# Reshaping a minibinder against a HAD family phosphatase

Target, a HAD family phosphatase from a Deltaproteobacteria bacterium: MDRDRDSCSLGIIFDLDGVIIDSEGLQYRAYCRVLQPFGVQVTREEYGREWIAGGRGPEYAVKKYNLPMAPDQLRALKNPVYQELLHSEVTLMPGAVAALARLGTTFPIALATNSKRDEVDYVMDRFELRGYFAAIVTREDYVGAKPEPAAFLTAAARLGLPPDRCVVIEDAHKGVVAAHRAGCLCIAVPHDFTIDNDFTLATRVVKSLDEISVDLIESLVLTR

Starting binder, 64 residues: MSELAEVIERMLEKLAEYEESDEDSDDLIRELVRMIREPFPGMSSEDAVALISEVFAEFARRRR

The two are predicted to dock like this:
């Protein structure tokens, strides 16, 4: 009995931001709005390279531009603007629904995100996505944000699967590191803001969600 | 003194209190937004945040 379950059971763990929803552009625009009164202009290239790939986020900006606040205060100041943009403008990443539908025919799917439950609930309702997920893990459900592994470990546990039977779908370096630390396989799907990230710890890097098939998932497990 | 100027002075006082407290940044910003949007409920979050940004700058100037 146990042999057949272990040999056949795989699960998929999706990140939300930059994988299912096109939210990083909204974060970028929210920061641009907050920075405008200080006379600071950040290009999309600087944001992707220094804030995202560099991993420092608002700490980079506060230091570089000598802003009159702590990095946490800048992030907090941006949040009200980001929330309004999220509610008025958020769209799905290309191929997101198709990938959920395609993979969900074969594998249980979980969501694991650094985003808070109210944001996740809004997105799930807005795009009618709840039915795709056997488990939804939000920021409140664990301690230690990515690159710490807790989000993915919690999601794997909620699927009833060991981490090495789970494949994480991620867009960014911090998430790839978190998946690696969790002992999960990881497919990275970079986008405009994360194209320059370090993906050497990913099991596979693909150009779009459309490349992630049931066959690809099964092949990754067989070759490890 | 205008109603807006009075709100700005109260926000500067709040920043001074915050320096001596353990209040986290999310709670601080939420309070500052509330302090401006309650008397001016038609103000957008973008406009409120822009005003708060100027308050941070003014607070820094006064300390020099």
């Amino acid at each position: 009995m146990d042999r057949d379950r272990d040999s056949c059971s795989l699960g998929i763990i999706f990140d939300l931001d930059g994988v299912i929803i096109d939210s990083e552009g909204l974060q970028y625009r929210a920061y641009c709005r907050v920075l405008q009164p200080f006379g600071v202009q950040v290009t999309r290239e600087e944001y992707g390279r220094e804030w995202i790939a560099g991993g420092r986020g608002p700490e980079y900006a506060v230091k570089k531009y000598n802003l009159p606040m702590a990095p946490d205060q800048l992030r907090a100041l941006k949040n009200p603007v980001y929330q309004e943009l999220l509610h008025s403008e958020v769209t799905l990443m290309p191929g997101a629904v198709a990938a959920l539908a395609r993979l969900g025919t074969t594998f249980p799917i979980a969501l694991a995100t650094n985003s808070k439950r109210d944001e996740v609930d809004y997105v799930m309702d807005r795009f009618e996505l709840r039915g795709y997920f056997a488990a939804i893990v939000t920021r409140e459900d664990y301690v230690g944000a990515k690159p710490e592994p807790a989000a993915f470990l919690t999601a794997a546990a909620r699927l009833g699967l060991p981490p090495d039977r789970c494949v994480v779908i991620e867009d960014a370096h911090k998430g790839v590191v978190a998946a690696h630390r969790a002992g999960c396989l990881c497919i990275a799907v970079p986008h405009d803001f994360t194209i320059d990230n370090d993906f050497t710890l990913a099991t596979r890097v693909v150009k779009s969600l459309d490349e992630i098939s049931v066959d690809l998932i099964e092949s990754l497990v067989l070759t490890r | 003194m205008s109603e807006l100027a009075e709100v700005i002075e109260r926000m500067l006082e709040k920043l001074a209190e915050y320096e001596e407290s353990d209040e986290d940044s999310d709670d601080l910003i939420r309070e500052l937004v509330r302090m401006i949007r309650e008397p001016f409920p038609g103000m957008s979050s973008e406009d409120a945040v822009a005003l708060i940004s100027e308050v941070f700058a003014e607070f820094a100037r006064r300390r020099r």

The site is mostly helical, with loop residues P68 and M69 alongside. Its nonpolar side chains include V34, P37, F38, L77, P80 and V81, and its charged ones R33, D72 and E84.

From the binder's second helix, S25 rests against target D72 and Q73, and I29 against target A76 and L77. From the third, V49, I52, S53 and F56 cover much of the nonpolar surface, while S45 hydrogen-bonds to target E84 and E46 forms a salt bridge with target R33.

All structures and outcomes here come from computation, and none has been checked by experiment. Each variant is compared with the parent sequence, the best design up to that point. Replacements always refer to the binder.

## What does R37→F + F56→P do?

Prediction: Affinity is much lower, and the variant has no reliable modelled placement. In the parent sequence, binder R37 only grazes target E84, while F56 lies against target M69 and Q73. Proline removes that aromatic surface and lacks a backbone NH for the helix, a plausible cause, though the replacements are not tested separately.

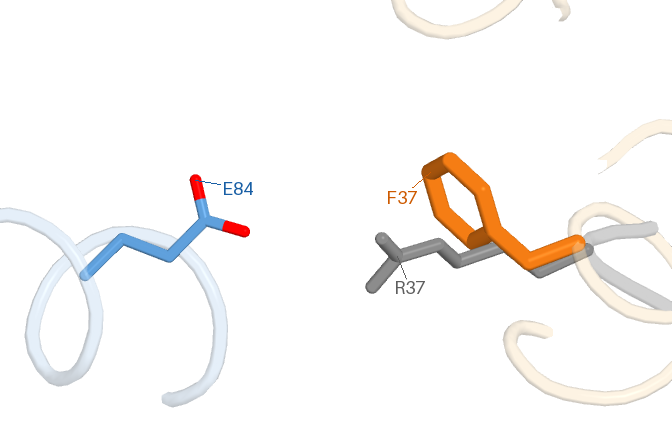
R37→F near target E84, with the variant overlaid on the parent's pose, the old side chain gray, the new one orange and target residues blue. Dashes in these pictures mark polar contacts in a single prediction; the text counts only contacts that most of the models share.

## How does I29→V + E54→F + F56→L + A57→R fare?

Prediction: The combination is expected to hurt badly, leaving the binding pose uncertain. Valine shortens the side chain that meets target A76 and L77, and leucine removes the ring beside target M69. Binder positions 54 and 57, previously marginal contacts, both grow. Any of these could contribute.

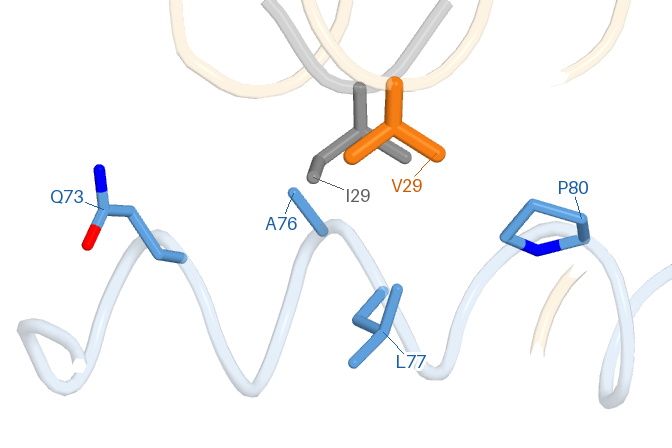
I29→V beside target Q73, A76, L77 and P80.

## What follows from V49→G + E54→L?

Prediction: Affinity is lower. Binder V49 fits against target V34, L77, P80 and V81, a patch that glycine hardly reaches. L54 gains contact with target P37, but binder S45 loses its contact with target P80. In this setting, the added packing apparently fails to make up for what is lost.

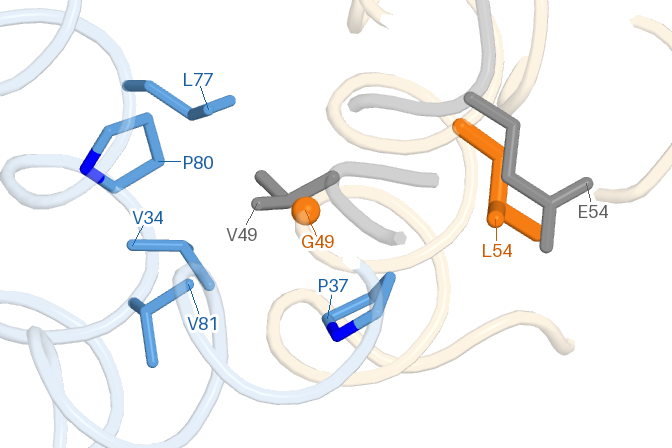
V49→G and E54→L with target V34, P37, L77, P80 and V81.

## What is the effect of A57→S + A60→L?

Prediction: Affinity falls sharply. Like the alanine it replaces, binder S57 just brushes target F38 and P68, while L60 makes fuller contact with P68. These contacts do not explain the drop, although serine is generally less favorable than alanine in a helix.

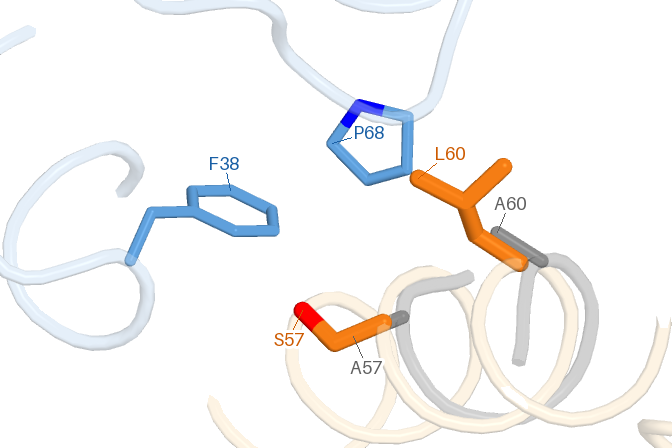
A57→S and A60→L near target F38 and P68.

## Does S25→W + L28→E + R37→Y + F56→I help or hurt?

Prediction: It is expected to hurt greatly, and no dependable pose emerges. Tryptophan adds bulk where a small serine meets target D72 and Q73, and isoleucine replaces the ring against target M69. Binder positions 28 and 37 have little contact to lose. The cause cannot be narrowed to one replacement.

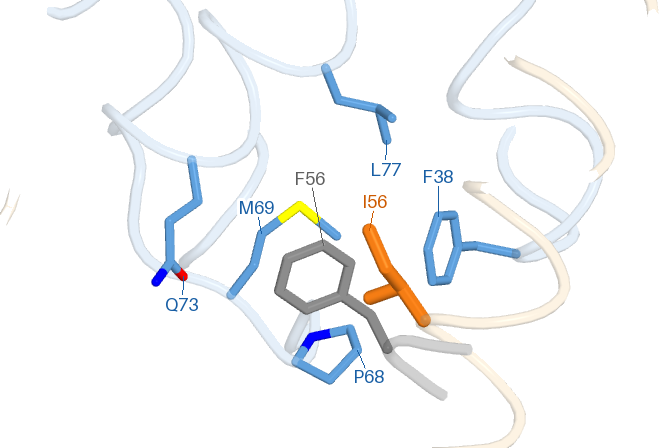
F56→I among target F38, P68, M69, Q73 and L77.

## What happens with A5→E + R30→E + P39→V + S45→D?

Prediction: Affinity is far lower. Binder positions 5, 30 and 39 make no lasting target contact before or after. D45 still touches target P80 but loses the serine's hydrogen bonds to target E84, and binder E46 now sits close to that same acid. Charge repulsion is a reasonable inference, though the other replacements could affect the fold.

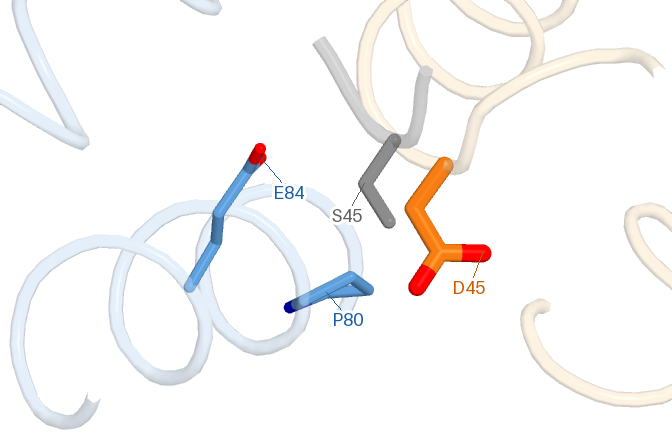
S45→D beside target P80 and E84.

## How does S53→A + A57→L compare?

Prediction: Affinity is higher, and this variant becomes the parent sequence. Binder A53 keeps the serine's contacts with target P37 and F38 while shedding a hydroxyl beside nonpolar groups. L57 settles against target F38, which alanine scarcely reached. Both changes plausibly suit this hydrophobic patch and favor a helix, but their shares are unknown.

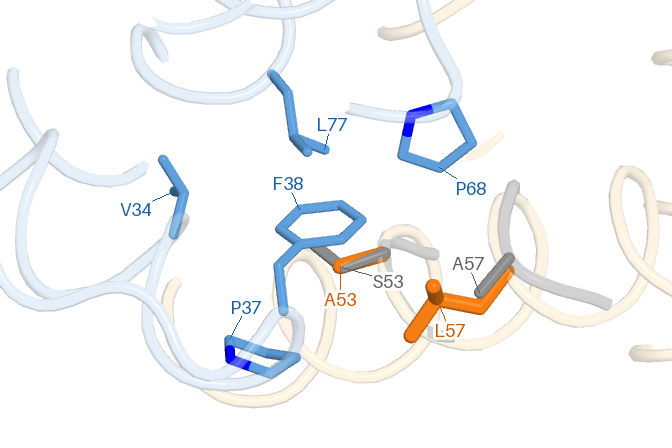
S53→A and A57→L with target V34, P37, F38, P68 and L77.

## What does L28→H + E46→D change?

Prediction: The pair is expected to hurt. Binder H28 gains packing and a hydrogen bond with target Q73, and L57 picks up target P68. However, the shorter D46 loses the salt bridge and most contact with target R33, and binder S45 slips off target P80. Keeping a negative charge does not guarantee keeping its partner.

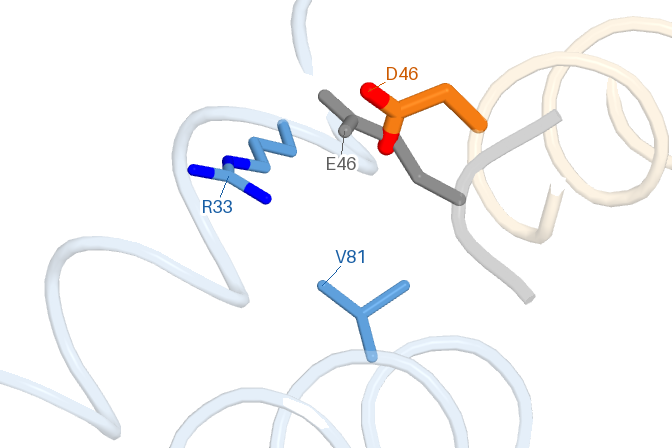
E46→D near target R33 and V81.

## Where does S25→T + D26→N + L28→D + I52→F lead?

Prediction: Affinity is much lower, with no trustworthy pose. Asparagine removes the charge that lets binder D26 pair with target R75 and K116. T25 and D28 add branching and charge, respectively, near target Q73, while F52 puts a ring where isoleucine meets target L77. Lost attraction and crowding are both possible.

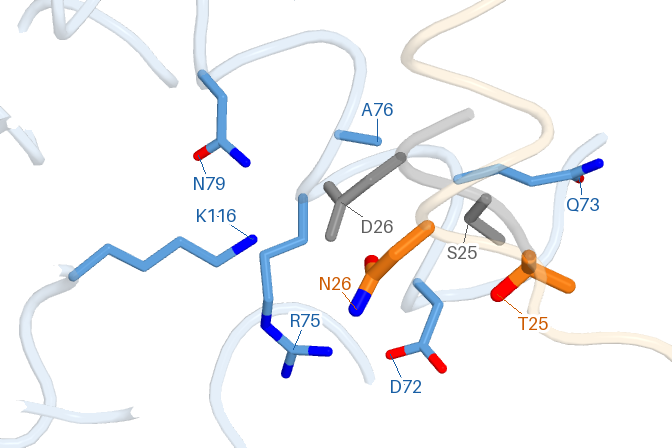
S25→T and D26→N near target D72, Q73, R75 and K116.

## What comes of I29→Y + V49→M?

Prediction: A large loss of affinity is expected, and the binder's placement is unresolved. In the parent sequence, both positions hold compact, branched side chains against target L77 and its neighbors. The replacements are longer and may not fit between the two proteins.

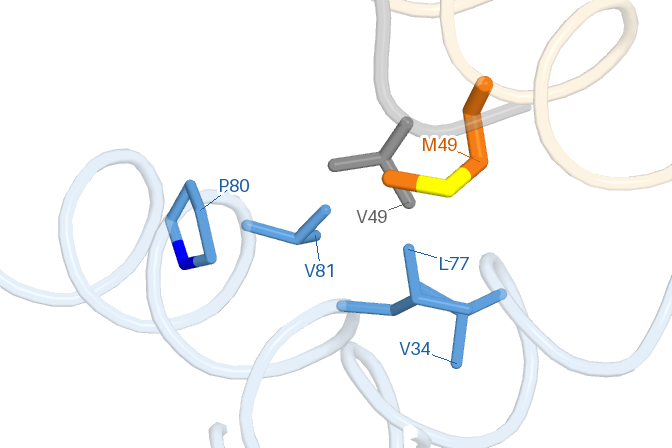
V49→M among target V34, L77, P80 and V81.

## How does Y18→Q + I29→F + V33→I + A53→M fare?

Prediction: Affinity drops steeply, and modelling yields no convincing complex. Binder Y18 and V33 have only glancing contacts, whereas I29 sits against target A76 and L77, and A53 against target P37 and F38. Enlarging these last two could push the helices away, despite the replacements being hydrophobic.

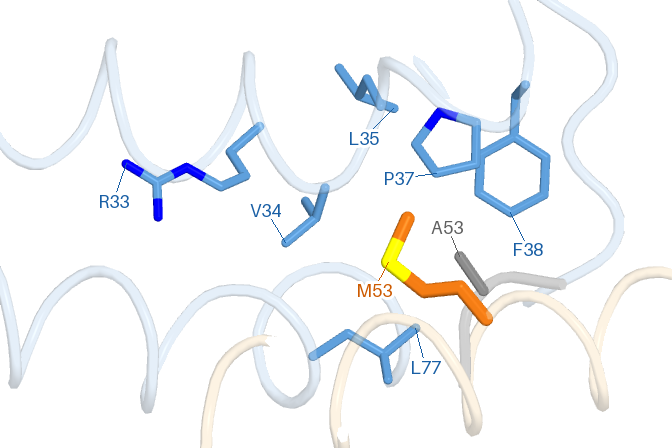
A53→M near target V34, P37, F38 and L77.

## What is the effect of Y18→T + E46→Q?

Prediction: Affinity is about the same, so the parent sequence stays. Binder position 18 remains at the fringe of target Q73. Q46 trades the salt bridge for a hydrogen bond to target R33, keeps packing against it and also reaches target V81. A negative charge here seems dispensable.

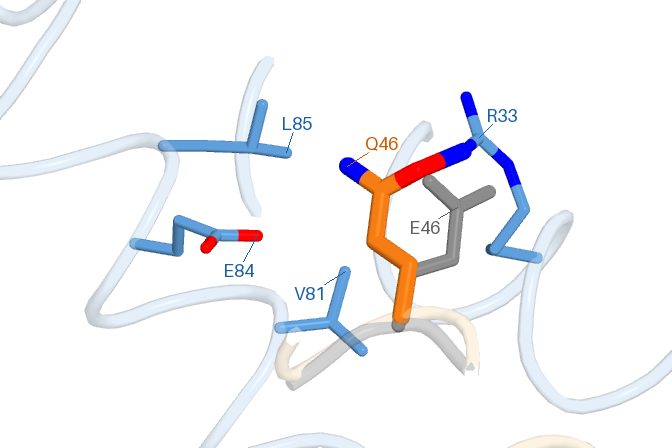
E46→Q with target R33, V81, E84 and L85.

## Does E46→N + F56→Y help or hurt?

Prediction: Little change is expected, and neither replacement is kept. Binder N46 only skims target R33 and V81. Y56 preserves the ring's contacts with target M69 and Q73 and adds P68. That gain might offset a loss at position 46, or both effects may be small.

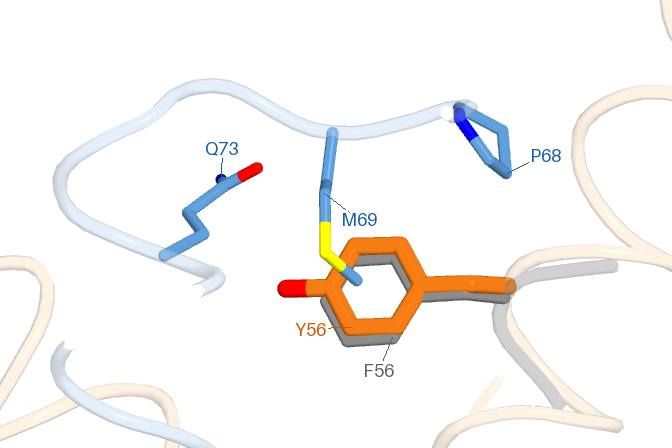
F56→Y beside target P68, M69 and Q73.

## What happens with I29→Y + V49→Y + A53→I + E54→F?

Prediction: Affinity is far lower, and the pose is in doubt. All four side chains grow. Binder E54 is peripheral, but positions 29, 49 and 53 already meet the nonpolar surface around target L77, V34 and F38. Overfilling is a likely explanation, though no particular clash is established.

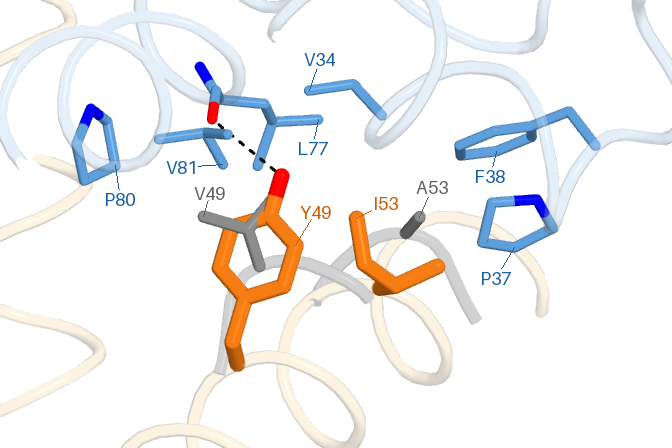
V49→Y and A53→I with target V34, P37, F38, L77, P80 and V81.

## What does S25→K + D26→S + I29→L + A53→T do?

Prediction: The set is expected to hurt severely, with no settled binding geometry. Serine cannot maintain binder D26's salt bridges to target R75 and K116, and K25 is much longer than the serine beside target D72. L29 changes shape against target L77, while T53 brings a branched, polar group toward target F38. Their individual effects remain unclear.

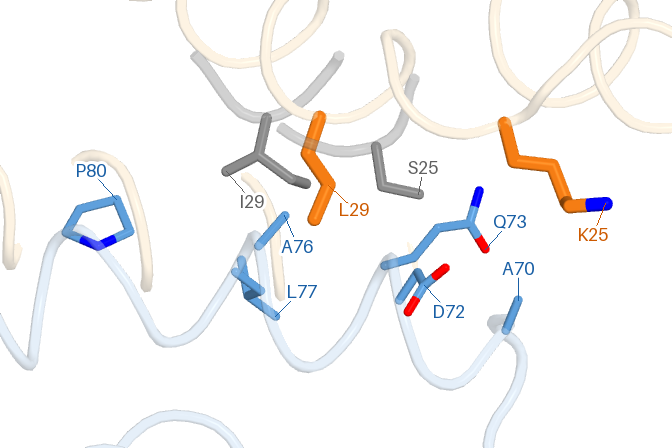
I29→L and S25→K near target D72, Q73, A76 and L77.

## How does S25→K + V33→M + E46→Y + L57→V compare?

Prediction: Affinity is much lower. Binder K25 retains target Q73 but loses D72, and D26 loses its salt bridge to target K116. Y46 exchanges its own salt bridge for a backbone hydrogen bond with target R33 and packs against R33 and V81. Binder M33 reaches target P80, V57 stays on target F38, and I29 and F56 broaden their contacts. With so many gains, the contacts leave the size of the drop unexplained.

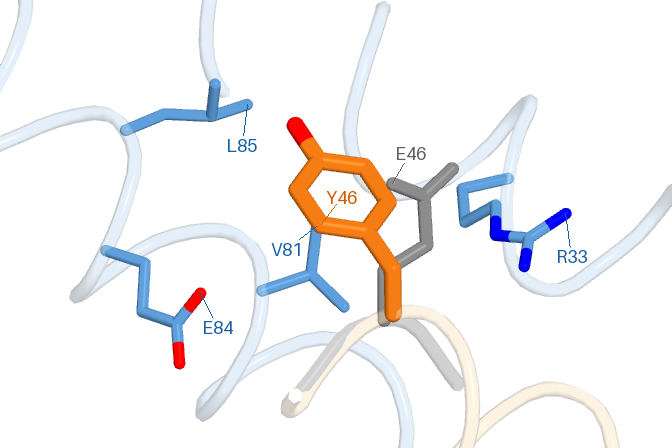
E46→Y with target R33, V81, E84 and L85.

## What follows from S45→Y + E46→Y + V49→G + A50→F?

Prediction: Affinity is higher, making this the new parent sequence. Binder Y45 lies against target P80 and E84, with a backbone hydrogen bond to E84. Y46 packs against target R33 and V81 and makes backbone-mediated hydrogen bonds with R33 and E84. F50 spreads across target R33, Q36 and P37, where alanine only grazed P37.

Binder G49 gives up most of valine's packing, and D26 loses target K116, but A53 gains target V34 and A60 gains target P68. V49→G and E46→Y each appear earlier in variants predicted to bind less well, so context seems to matter. Glycine may make room for the neighboring rings, or the rings may simply outweigh its cost.

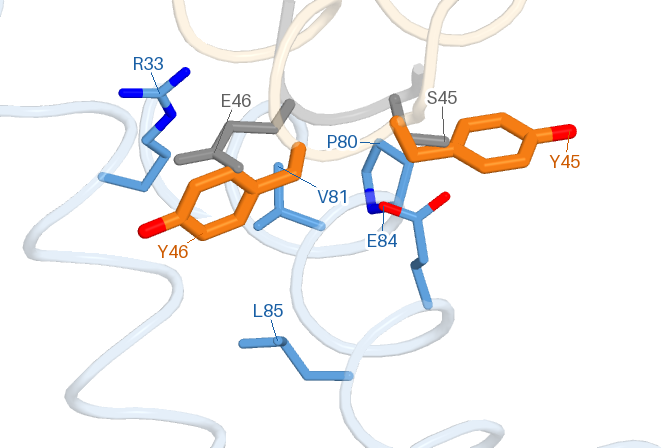
E46→Y and S45→Y with target R33, P80, V81, E84 and L85.

## What comes of Y46→A + G49→A + F56→I + L57→V?

Prediction: Affinity is lower, so the parent sequence is retained. Binder A46 keeps a backbone hydrogen bond to target E84 but loses R33 and V81, and A49 adds little contact over glycine. I56 leaves target M69 and Q73 for F38, V57 touches target P37 and F38, and A53 loses target V34. Removing two aromatic surfaces probably contributes to the decline.

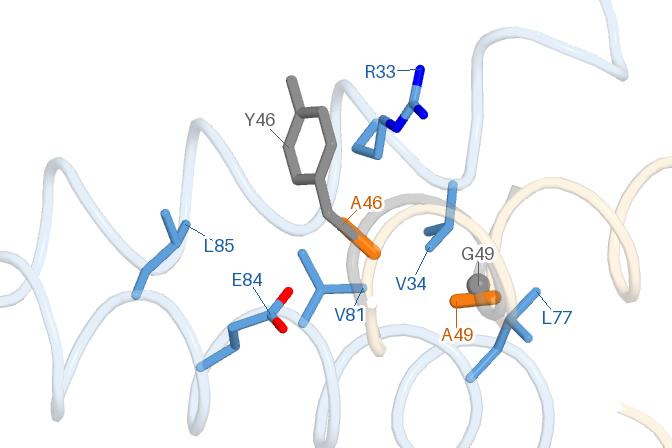
Y46→A and G49→A with target R33, V34, L77, V81 and E84.

## The resulting design

The best design overall carries S45→Y + E46→Y + V49→G + A50→F + S53→A + A57→L. Its predicted affinity is much higher than the starting binder's, and its interface is modelled with confidence.

Final sequence: MSELAEVIERMLEKLAEYEESDEDSDDLIRELVRMIREPFPGMSYYDAGFLIAEVFLEFARRRR

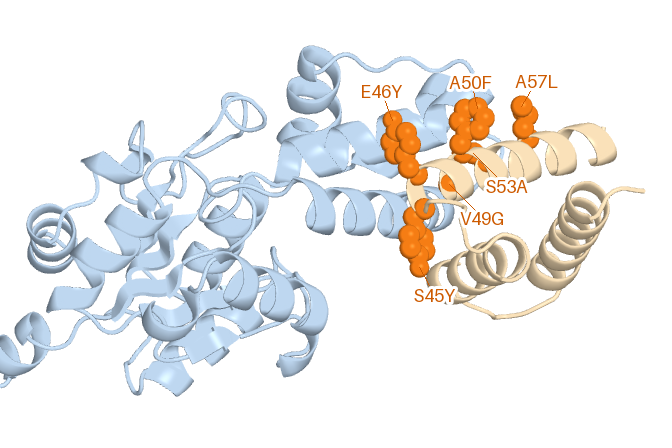
The final complex, with the target pale blue, the binder pale orange and side chains that differ from the start shown as orange spheres.

## What this target wants from a binder

The predictions favor broad packing by the binder's third helix. Aromatic side chains at 45, 46 and 50, supported as a group with G49, cover target R33, Q36, P37, P80, V81 and E84. Binder D47 supplies a salt bridge to target R33 in the final model, so position 46 need not be acidic.

Farther along the binder, the models favor small A53 and hydrophobic L57 against target F38, I52 against target L77, and an aromatic ring at 56 beside target M69 and Q73. On the second helix, they support keeping small S25, acidic D26 and branched I29, although every replacement there comes with other changes.

The predictions argue against extra bulk at binder positions 29, 49 and 53, proline at 56, and an acid at 45 beside target E84. These warnings also rest on combined replacements. Added contact alone does not ensure higher predicted affinity, so each side chain is best judged together with its neighbors.